Recognition of an Imm11 Family Protein by a Helical Minibinder

The target is an Imm11 family protein from Lachnospiraceae, possibly a single domain of the full protein. Its binding site lies mainly on strands, where nonpolar I39, V41, F43, A84 and M95 sit among polar residues such as R82, Q91 and Q93. A stretch containing Q37 and D38 and a short helix carrying V88 and E89 border this surface.

Target sequence: MYFIMEEDKRIQNRIRFKDIESNVAYEFEDNELSQIQDISVLFMKGNCDSVYPDVIETPVFMVSDRLKVLLEPYDSDVFYRRVALNQVEEQKQKMYWLLLTEKIECLDEKTEYYPNGWNKRIVLNRKRIGTRRIFKVKGIMTPKILVHVDVAESIMRRDFDGISFHPVELCQEEW

The starting binder has 72 residues and meets the target with two helices.

Starting sequence: SFLERLEKVAENMLKAAKQVAKEFQKLIKKNGGKPDEKIPNQIRNAAVLVFSLVIDSFDDVAREERRERRRR

Computed backbone of the complex, before any changes:
Amino acid sequence: MYFIMEEDKRIQNRIRFKDIESNVAYEFEDNELSQIQDISVLFMKGNCDSVYPDVIETPVFMVSDRLKVLLEPYDSDVFYRRVALNQVEEQKQKMYWLLLTEKIECLDEKTEYYPNGWNKRIVLNRKRIGTRRIFKVKGIMTPKILVHVDVAESIMRRDFDGISFHPVELCQEEW
Amino acid sequence: SFLERLEKVAENMLKAAKQVAKEFQKLIKKNGGKPDEKIPNQIRNAAVLVFSLVIDSFDDVAREERRERRRR
């Protein structure tokens, strides 16, 4: 069983990025390790009560340092690139990581799209996923991070904040 | 290459240090051209952060290069 791991959209007063360029998001989506900077330093705006969720989805998908430490042993084919988030007025520095992994061709034929190309119904082929526990799906409009139930349960047993899990439909057509 | 990655880290950190300086200048202007009592400490902490980020990023590069060699 697999879940889409996303930022919790219900967060109030979520920290915001200051003056982020659109090309930053473009560079991070390509997922080619050699083309992604080893360290990015970004600047934030907010107040002393602004919330830093453990999953940030926009403008670029990244995970908190605490979450990265938990995720790292689950899959050796997942790579991370450091992002330092700076909220200068509040003297807050937070370490985050871009989560970089191969986009897997694991969409089943039952996957449905809207006419504009957005995902209507995502169905994954279990056999094509293999033994992966953290991966991205090739062929969807918005990149999603998928996690195995073992990873999701490990996160939920701890007091991580600002993360949503949505179960994804599987097709187990075999033989 | 390993050397190209280290050079890129240095370039990114120089760029970040310049941006940090600009953010402190904005804070001083916002405070009537005078640094408030917290700014000297904030400058020190930013400098410590920059150096620690360089060290950590070099360690990240070295660790990943070792990991890639083992996978081959």
């Amino acid at each position: 069983m697999y879940f889409i791991m996303e930022e919790d959209k219900r967060i109030q007063n979520r920290i915001r990025f200051k003056d982020i360029e659109s090309n930053v998001a473009y560079e991070f989506e390509d997922n080619e390790l050699s083309q992604i900077q080893d360290i990015s330093v970004l600047f934030m705006k907010g107040n002393c009560d602004s919330v830093y969720p453990d999953v940030i989805e926009t403008p670029v998908f990244m995970v908190s340092d605490r979450l990265k430490v938990l995720l790292e042993p689950y899959d050796s084919d997942v790579f991370y690139r450091r992002v330092a988030l700076n909220q200068v007025e509040e003297q807050k520095q937070k370490m985050y990581w871009l989560l970089l992994t191969e986009k897997i061709e694991c969409l089943d034929e039952k996957t449905e799209y809207y006419p504009n190309g957005w995902n209507k119904r995502i169905v994954l082929n279990r056999k094509r996923i293999g033994t992966r526990r953290i991966f991205k799906v090739k062929g969807i409009m918005t990149p999603k991070i998928l996690v195995h139930v073992d990873v999701a349960e490990s996160i939920m047993r701890r007091d991580f904040d600002g993360i949503s899990f949505h179960p994804v439909e599987l097709c187990q057509e075999e033989w | 290459s390993f050397l190209e990655r280290l050079e890129k880290v240095a370039e990114n950190m120089l760029k970040a240090a310049k941006q940090v300086a600009k953010e402190f200048q904005k804070l001083i202007k916002k405070n009537g051209g005078k640094p408030d009592e917290k700014i000297p400490n904030q400058i020190r902490n930013a400098a410590v952060l920059v150096f620690s980020l360089v060290i950590d990023s070099f360690d990240d590069v070295a660790r990943e290069e070792r990991r890639e060699r083992r996978r081959r």

All structures and outcomes here are computed, so every statement about binding is a prediction and not a measurement. Each variant is compared with the parent sequence, the best design up to that point.

The interaction made by the N12I and D60W variant is predicted to keep about the strength of the parent's. In the first helix, binder N12 hydrogen-bonds to target Q37 and the I39 backbone, whereas isoleucine only rests against them. In the second, binder D60 gives up a salt bridge to target R82, and tryptophan spreads over target K68, Y80, R82 and W97. Added packing may offset the lost polar bonds. Neither substitution is kept.

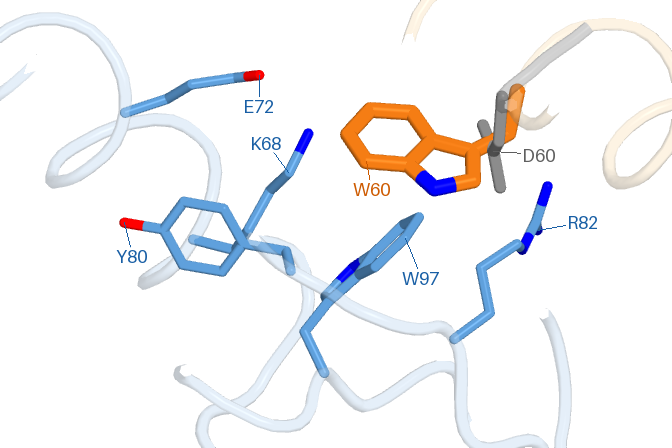
Binder D60W near target K68, E72, Y80, R82 and W97, with the old side chain gray, the new one orange and target residues blue. Only one of the repeated predictions is pictured each time, with dashes for its possible hydrogen bonds; the text follows the consensus of the predictions, so the two can differ.

The L27W and L49S variant is expected to lose much of its affinity for the target. In the parent, binder L27 lies against target E89 and binder L49 against target Q93. Tryptophan may crowd the first contact, and serine may be too small and polar for the second. The variant cannot be placed reliably on the target, so both explanations are tentative.

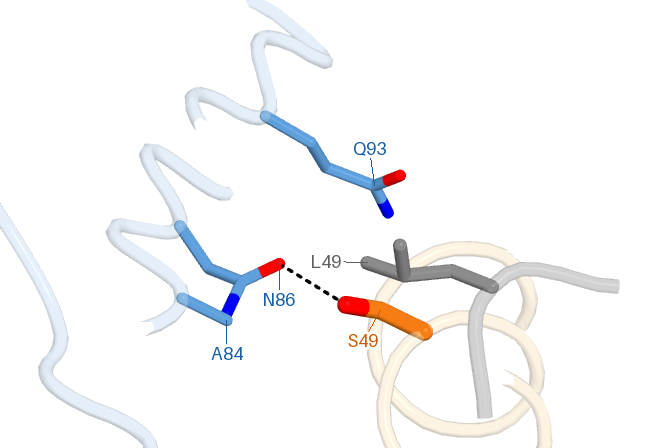
Binder L49S near target A84, N86 and Q93.

Relative to the parent sequence, R5D with F24H seems to strongly disfavor complex formation, and the model finds no dependable binding mode. Binder R5 forms a salt bridge with target D38, although it also lies near the positive target R81. Aspartate would turn that bridge into a repulsion. Histidine, meanwhile, offers a more polar ring where binder F24 meets target V88. Either change could be responsible.

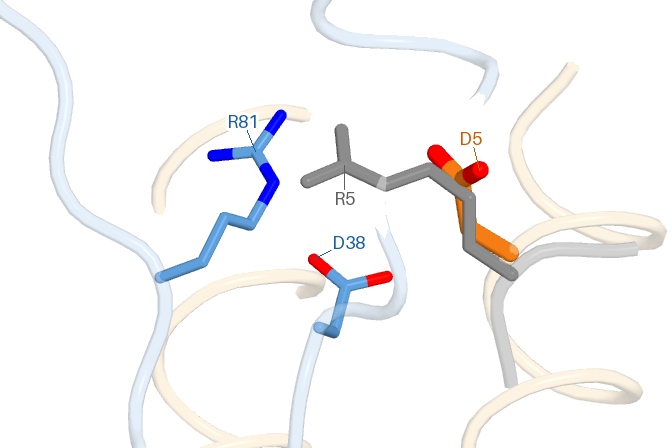
Binder R5D near target D38 and R81, with the variant laid onto the earlier design's pose.

With A16I and R71L applied, binding is presumably reduced. Binder A16 sits against target V41, where a branched side chain may not fit, and leucine cannot preserve the salt bridge from binder R71 to target D77. The variant's position on the target is uncertain, so neither effect can be confirmed.

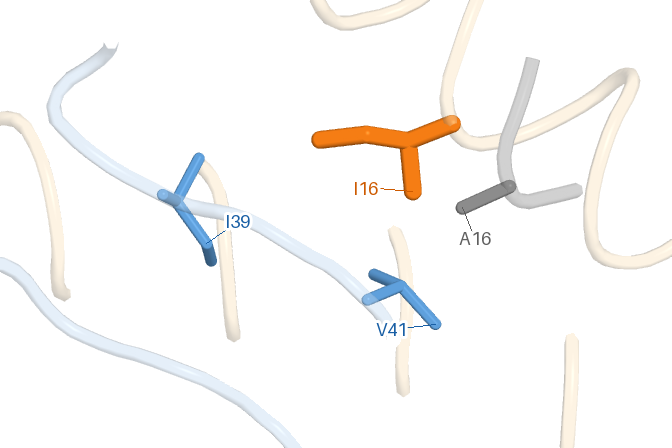
Binder A16I near target I39 and V41.

Put simply, L49M with R71L makes the modeled binder stick about as tightly as before. Methionine at binder position 49 leans on target Q93 just as leucine does, while the new L71 only grazes target F79. The bridge to target D77 thus appears dispensable, which suggests that A16I is the costlier substitution in the preceding variant. The parent sequence stays unchanged.

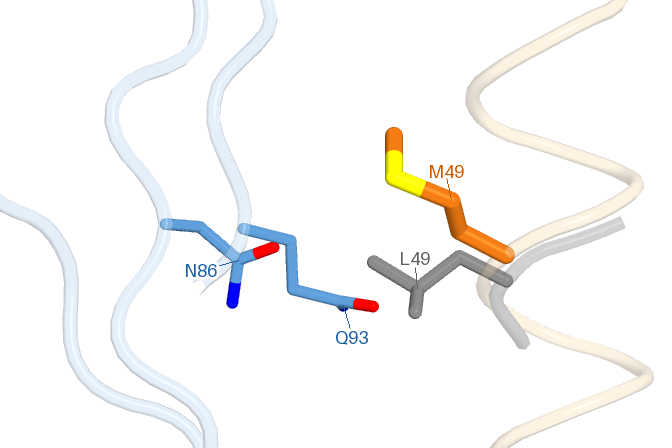
Binder L49M near target N86 and Q93.

When F24M and L53W are put into the binder, predicted affinity falls, and no well-defined complex emerges. Binder L53 already rests on target A84 and M95, and tryptophan may be too bulky for that space. Methionine also replaces the rigid ring of binder F24 with a flexible chain beside target V88, so the loss cannot be assigned to one position.

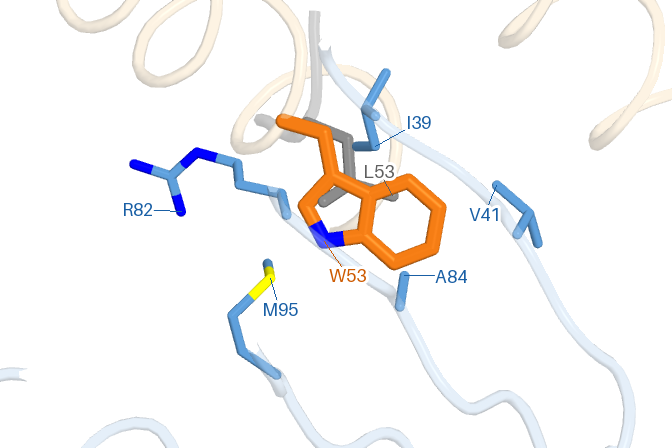
Binder L53W near target I39, V41, R82, A84 and M95.

The interaction made by the V9A and D56N variant is computed to be far weaker than the parent's. Binder V9 covers target D38 and I39, and alanine would reach less of them. Binder D56 lies against target R82, so removing its charge may weaken an attraction. These inferences rest on the parent alone, since the variant has no trustworthy modeled arrangement.

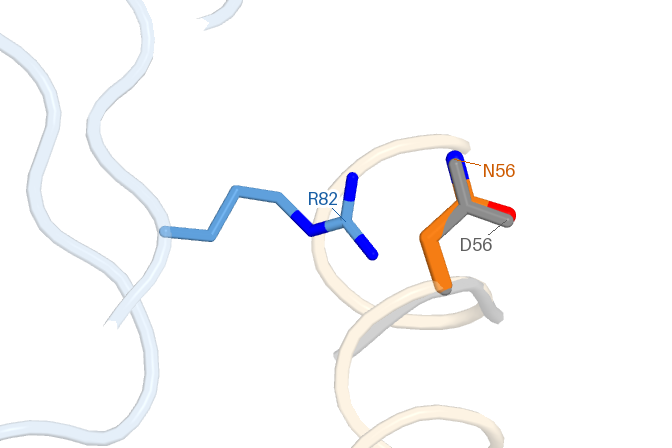
Binder D56N near target R82.

The M13Q and R67Q variant is expected to lose a great deal of affinity, and its placement on the target is unresolved. Binder M13 lies on target I39 and V41, a nonpolar surface that offers little to a glutamine amide. Binder R67 only brushes target E72, S76, V78 and F79. M13Q is therefore the likelier cause, although it is not tested alone.

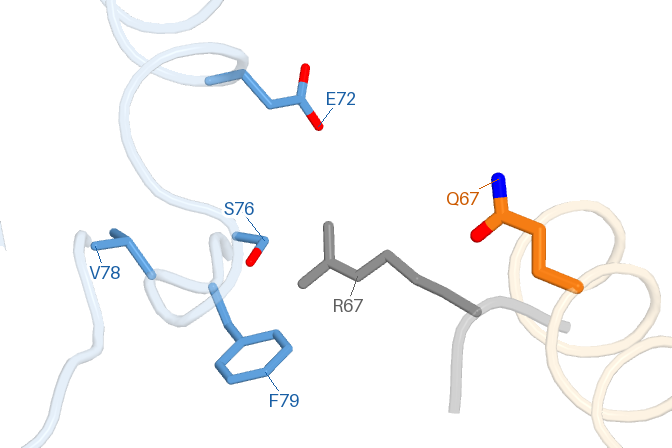
Binder R67Q near target E72, S76, V78 and F79.

Relative to the parent sequence, L49F with E64Q seems to strongly favor complex formation. Where binder L49 reaches only target Q93, phenylalanine extends across target A84, Q93, K94 and M95. A broad, flat ring plausibly suits this strand surface. Binder E64 has a salt bridge to target R81 and touches F79, but also sits near the negative target D38. Glutamine gives up attraction and repulsion alike and makes no lasting contact.

The binder also shifts. Its N12 trades a hydrogen bond to target Q37 for one to the D38 backbone, and its K15 now bonds to Q37. The substitutions' separate shares are unknown, and both pass into the new parent sequence.

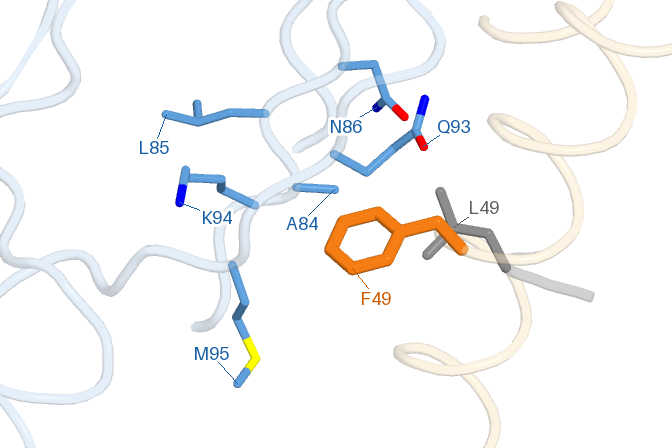
Binder L49F near target A84, L85, N86, Q93, K94 and M95.

With V54N and S57A applied, binding is presumably reduced. Binder position 54 still touches target I39, but now presents an amide to a hydrocarbon side chain, probably a poor exchange for valine. Binder S57, which in this parent hydrogen-bonds to target R82, becomes an alanine resting on I39. Either the polar mismatch or the lost bond could account for the decline.

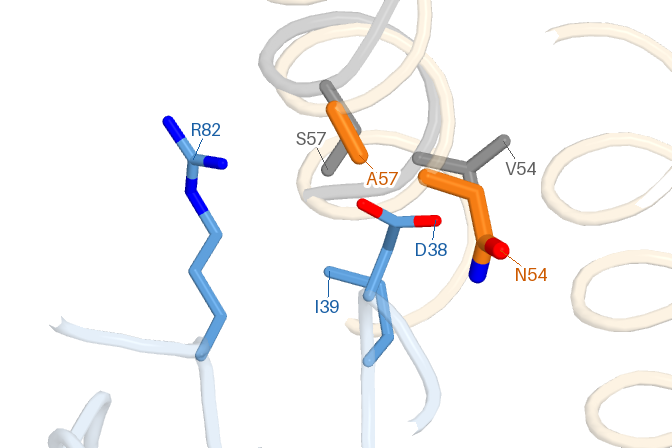
Binder S57A and V54N near target D38, I39 and R82.

Put simply, F49V with D56G makes the modeled binder stick far less tightly, with no convincing fit to the target. Valine is probably too short to cover target A84, Q93, K94 and M95 as binder F49 does. Binder D56 now makes only glancing contact with target R82, but glycine tends to destabilize a helix and could add to the loss.

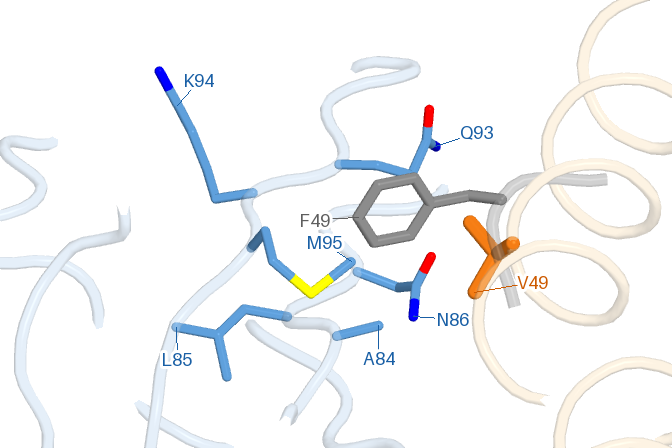
Binder F49V near target A84, L85, N86, Q93, K94 and M95.

When N45Q and S57A are put into the binder, predicted affinity rises. Binder N45 hydrogen-bonds to target Q91. Glutamine, longer by one methylene, lies along Q91, bonds to its backbone and also reaches target Q93 with a hydrogen bond. Binder A57 again exchanges the bond to target R82 for contact with I39. Since S57A is compatible with a gain here, V54N becomes the likelier cause of the earlier decline. N45Q and S57A both enter the parent sequence.

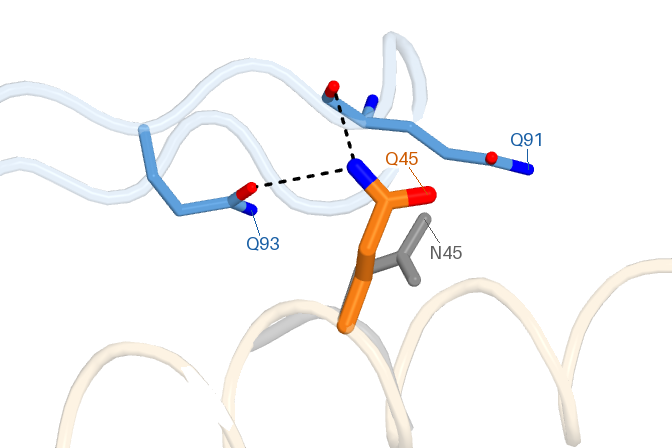
Binder N45Q near target Q91 and Q93.

The interaction made by the S1N and D56G variant is predicted to lose much of the parent's strength. Binder position 1 has no persistent target contact with either residue, which points toward the glycine. Although binder G56 makes a backbone hydrogen bond to target R82, the binder moves, and its K8 and N12 lose their bonds to the backbones of target S34 and D38. The slight contact of D56 does not explain so large an effect; a loosened helix or a lost charge might.

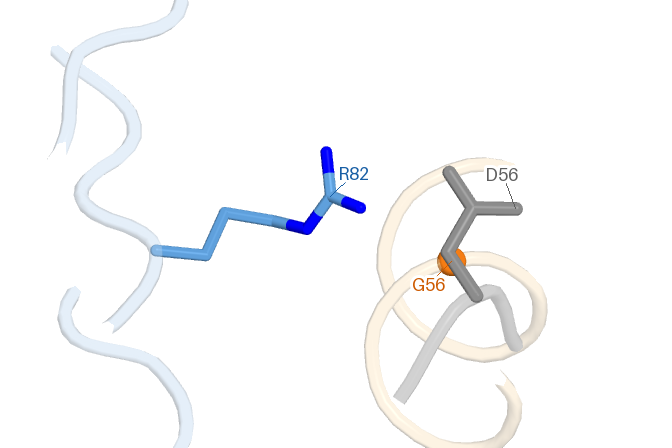
Binder D56G near target R82.

The N12D and Q45D variant is expected to lose affinity for the target. Binder D12 retains the hydrogen bonds to the backbones of target D38 and I39 but brings a negative charge beside D38. The shorter binder D45 still bonds to target Q91, yet loses the packing on it and the bond to Q93. A new salt bridge from binder K8 to target D38 apparently does not make up the difference.

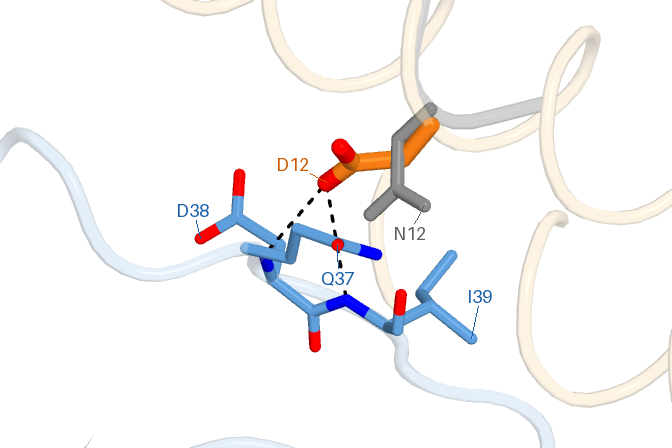
Binder N12D near target Q37, D38 and I39.

Relative to the parent sequence, N12D with A46S seems to disfavor complex formation. Binder A46 scarcely meets the target, and serine adds a hydrogen bond to target N86. Binder D12 again sits close to target D38, and binder L53 loses contact with target I39, as it does in the preceding variant. The recurrence suggests that a negative charge suits position 12 poorly, even with its hydrogen bonds intact.

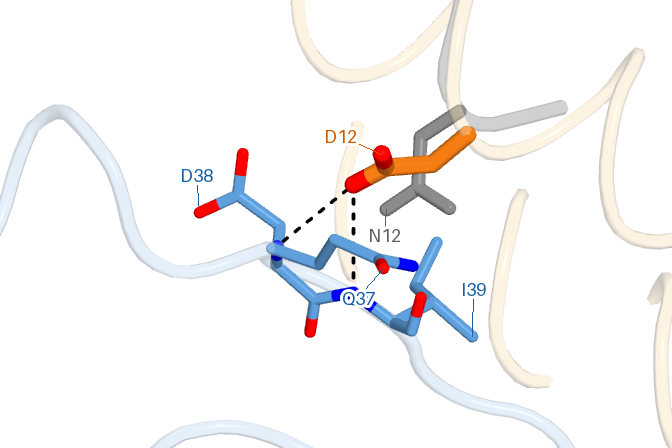
Binder N12D near target Q37, D38 and I39.

With Q42I and F49V applied, binding is presumably much reduced. Binder Q42 lies against target V88, E89 and Q91 and bonds to the E89 backbone, whereas isoleucine merely skims V88. Binder V49 retains only target Q93 from the patch that phenylalanine covers. The binder shifts, and its K8 and N12 again lose their bonds to the backbones of target S34 and D38. Both substitutions remove contacts, and both may contribute.

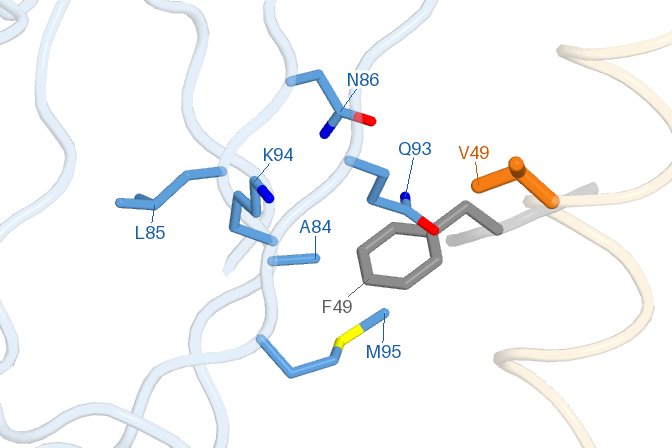
Binder F49V near target A84, L85, N86, Q93, K94 and M95.

The best design overall carries N45Q, L49F, S57A and E64Q. It is predicted to bind far better than the starting design, and its interface is modeled with confidence.

Final sequence: SFLERLEKVAENMLKAAKQVAKEFQKLIKKNGGKPDEKIPNQIRQAAVFVFSLVIDAFDDVARQERRERRRR

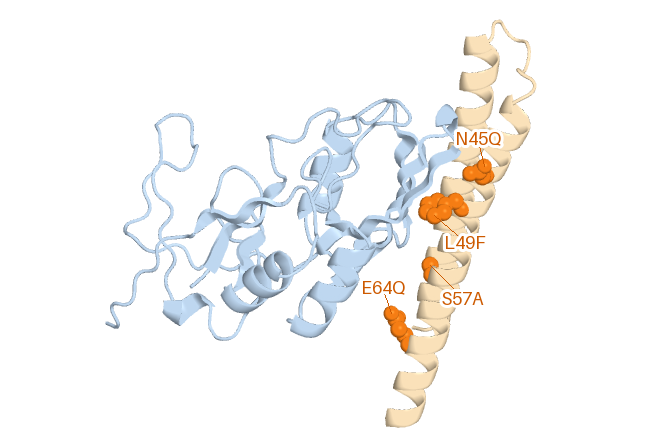
The whole final complex, with the target pale blue, the binder pale orange and side chains that differ from the start as orange spheres.

The predictions favor a nonpolar center on the binder's second helix. An aromatic ring at position 49 covers target A84, Q93, K94 and M95, while binder V50, L53, V54 and A57 supply small to medium aliphatic side chains over target I39, V41 and A84. Around this center they favor neutral amides: binder Q42 and Q45 toward target E89, Q91 and Q93, and binder N12 against the backbone of target D38 and I39. Salt bridges join binder E23, K26, K30 and D60 to target K18, D19, E89 and R82, respectively, while those from binder positions 64 and 71 appear expendable.

With the caution that every substitution is tested in a pair, the predictions disfavor a small side chain at binder position 49, a negative charge at 12, a polar residue at 13 or 54, and added bulk at 16 or 53. They also favor leaving binder D56 in place, since every variant that replaces it fares much worse in the model.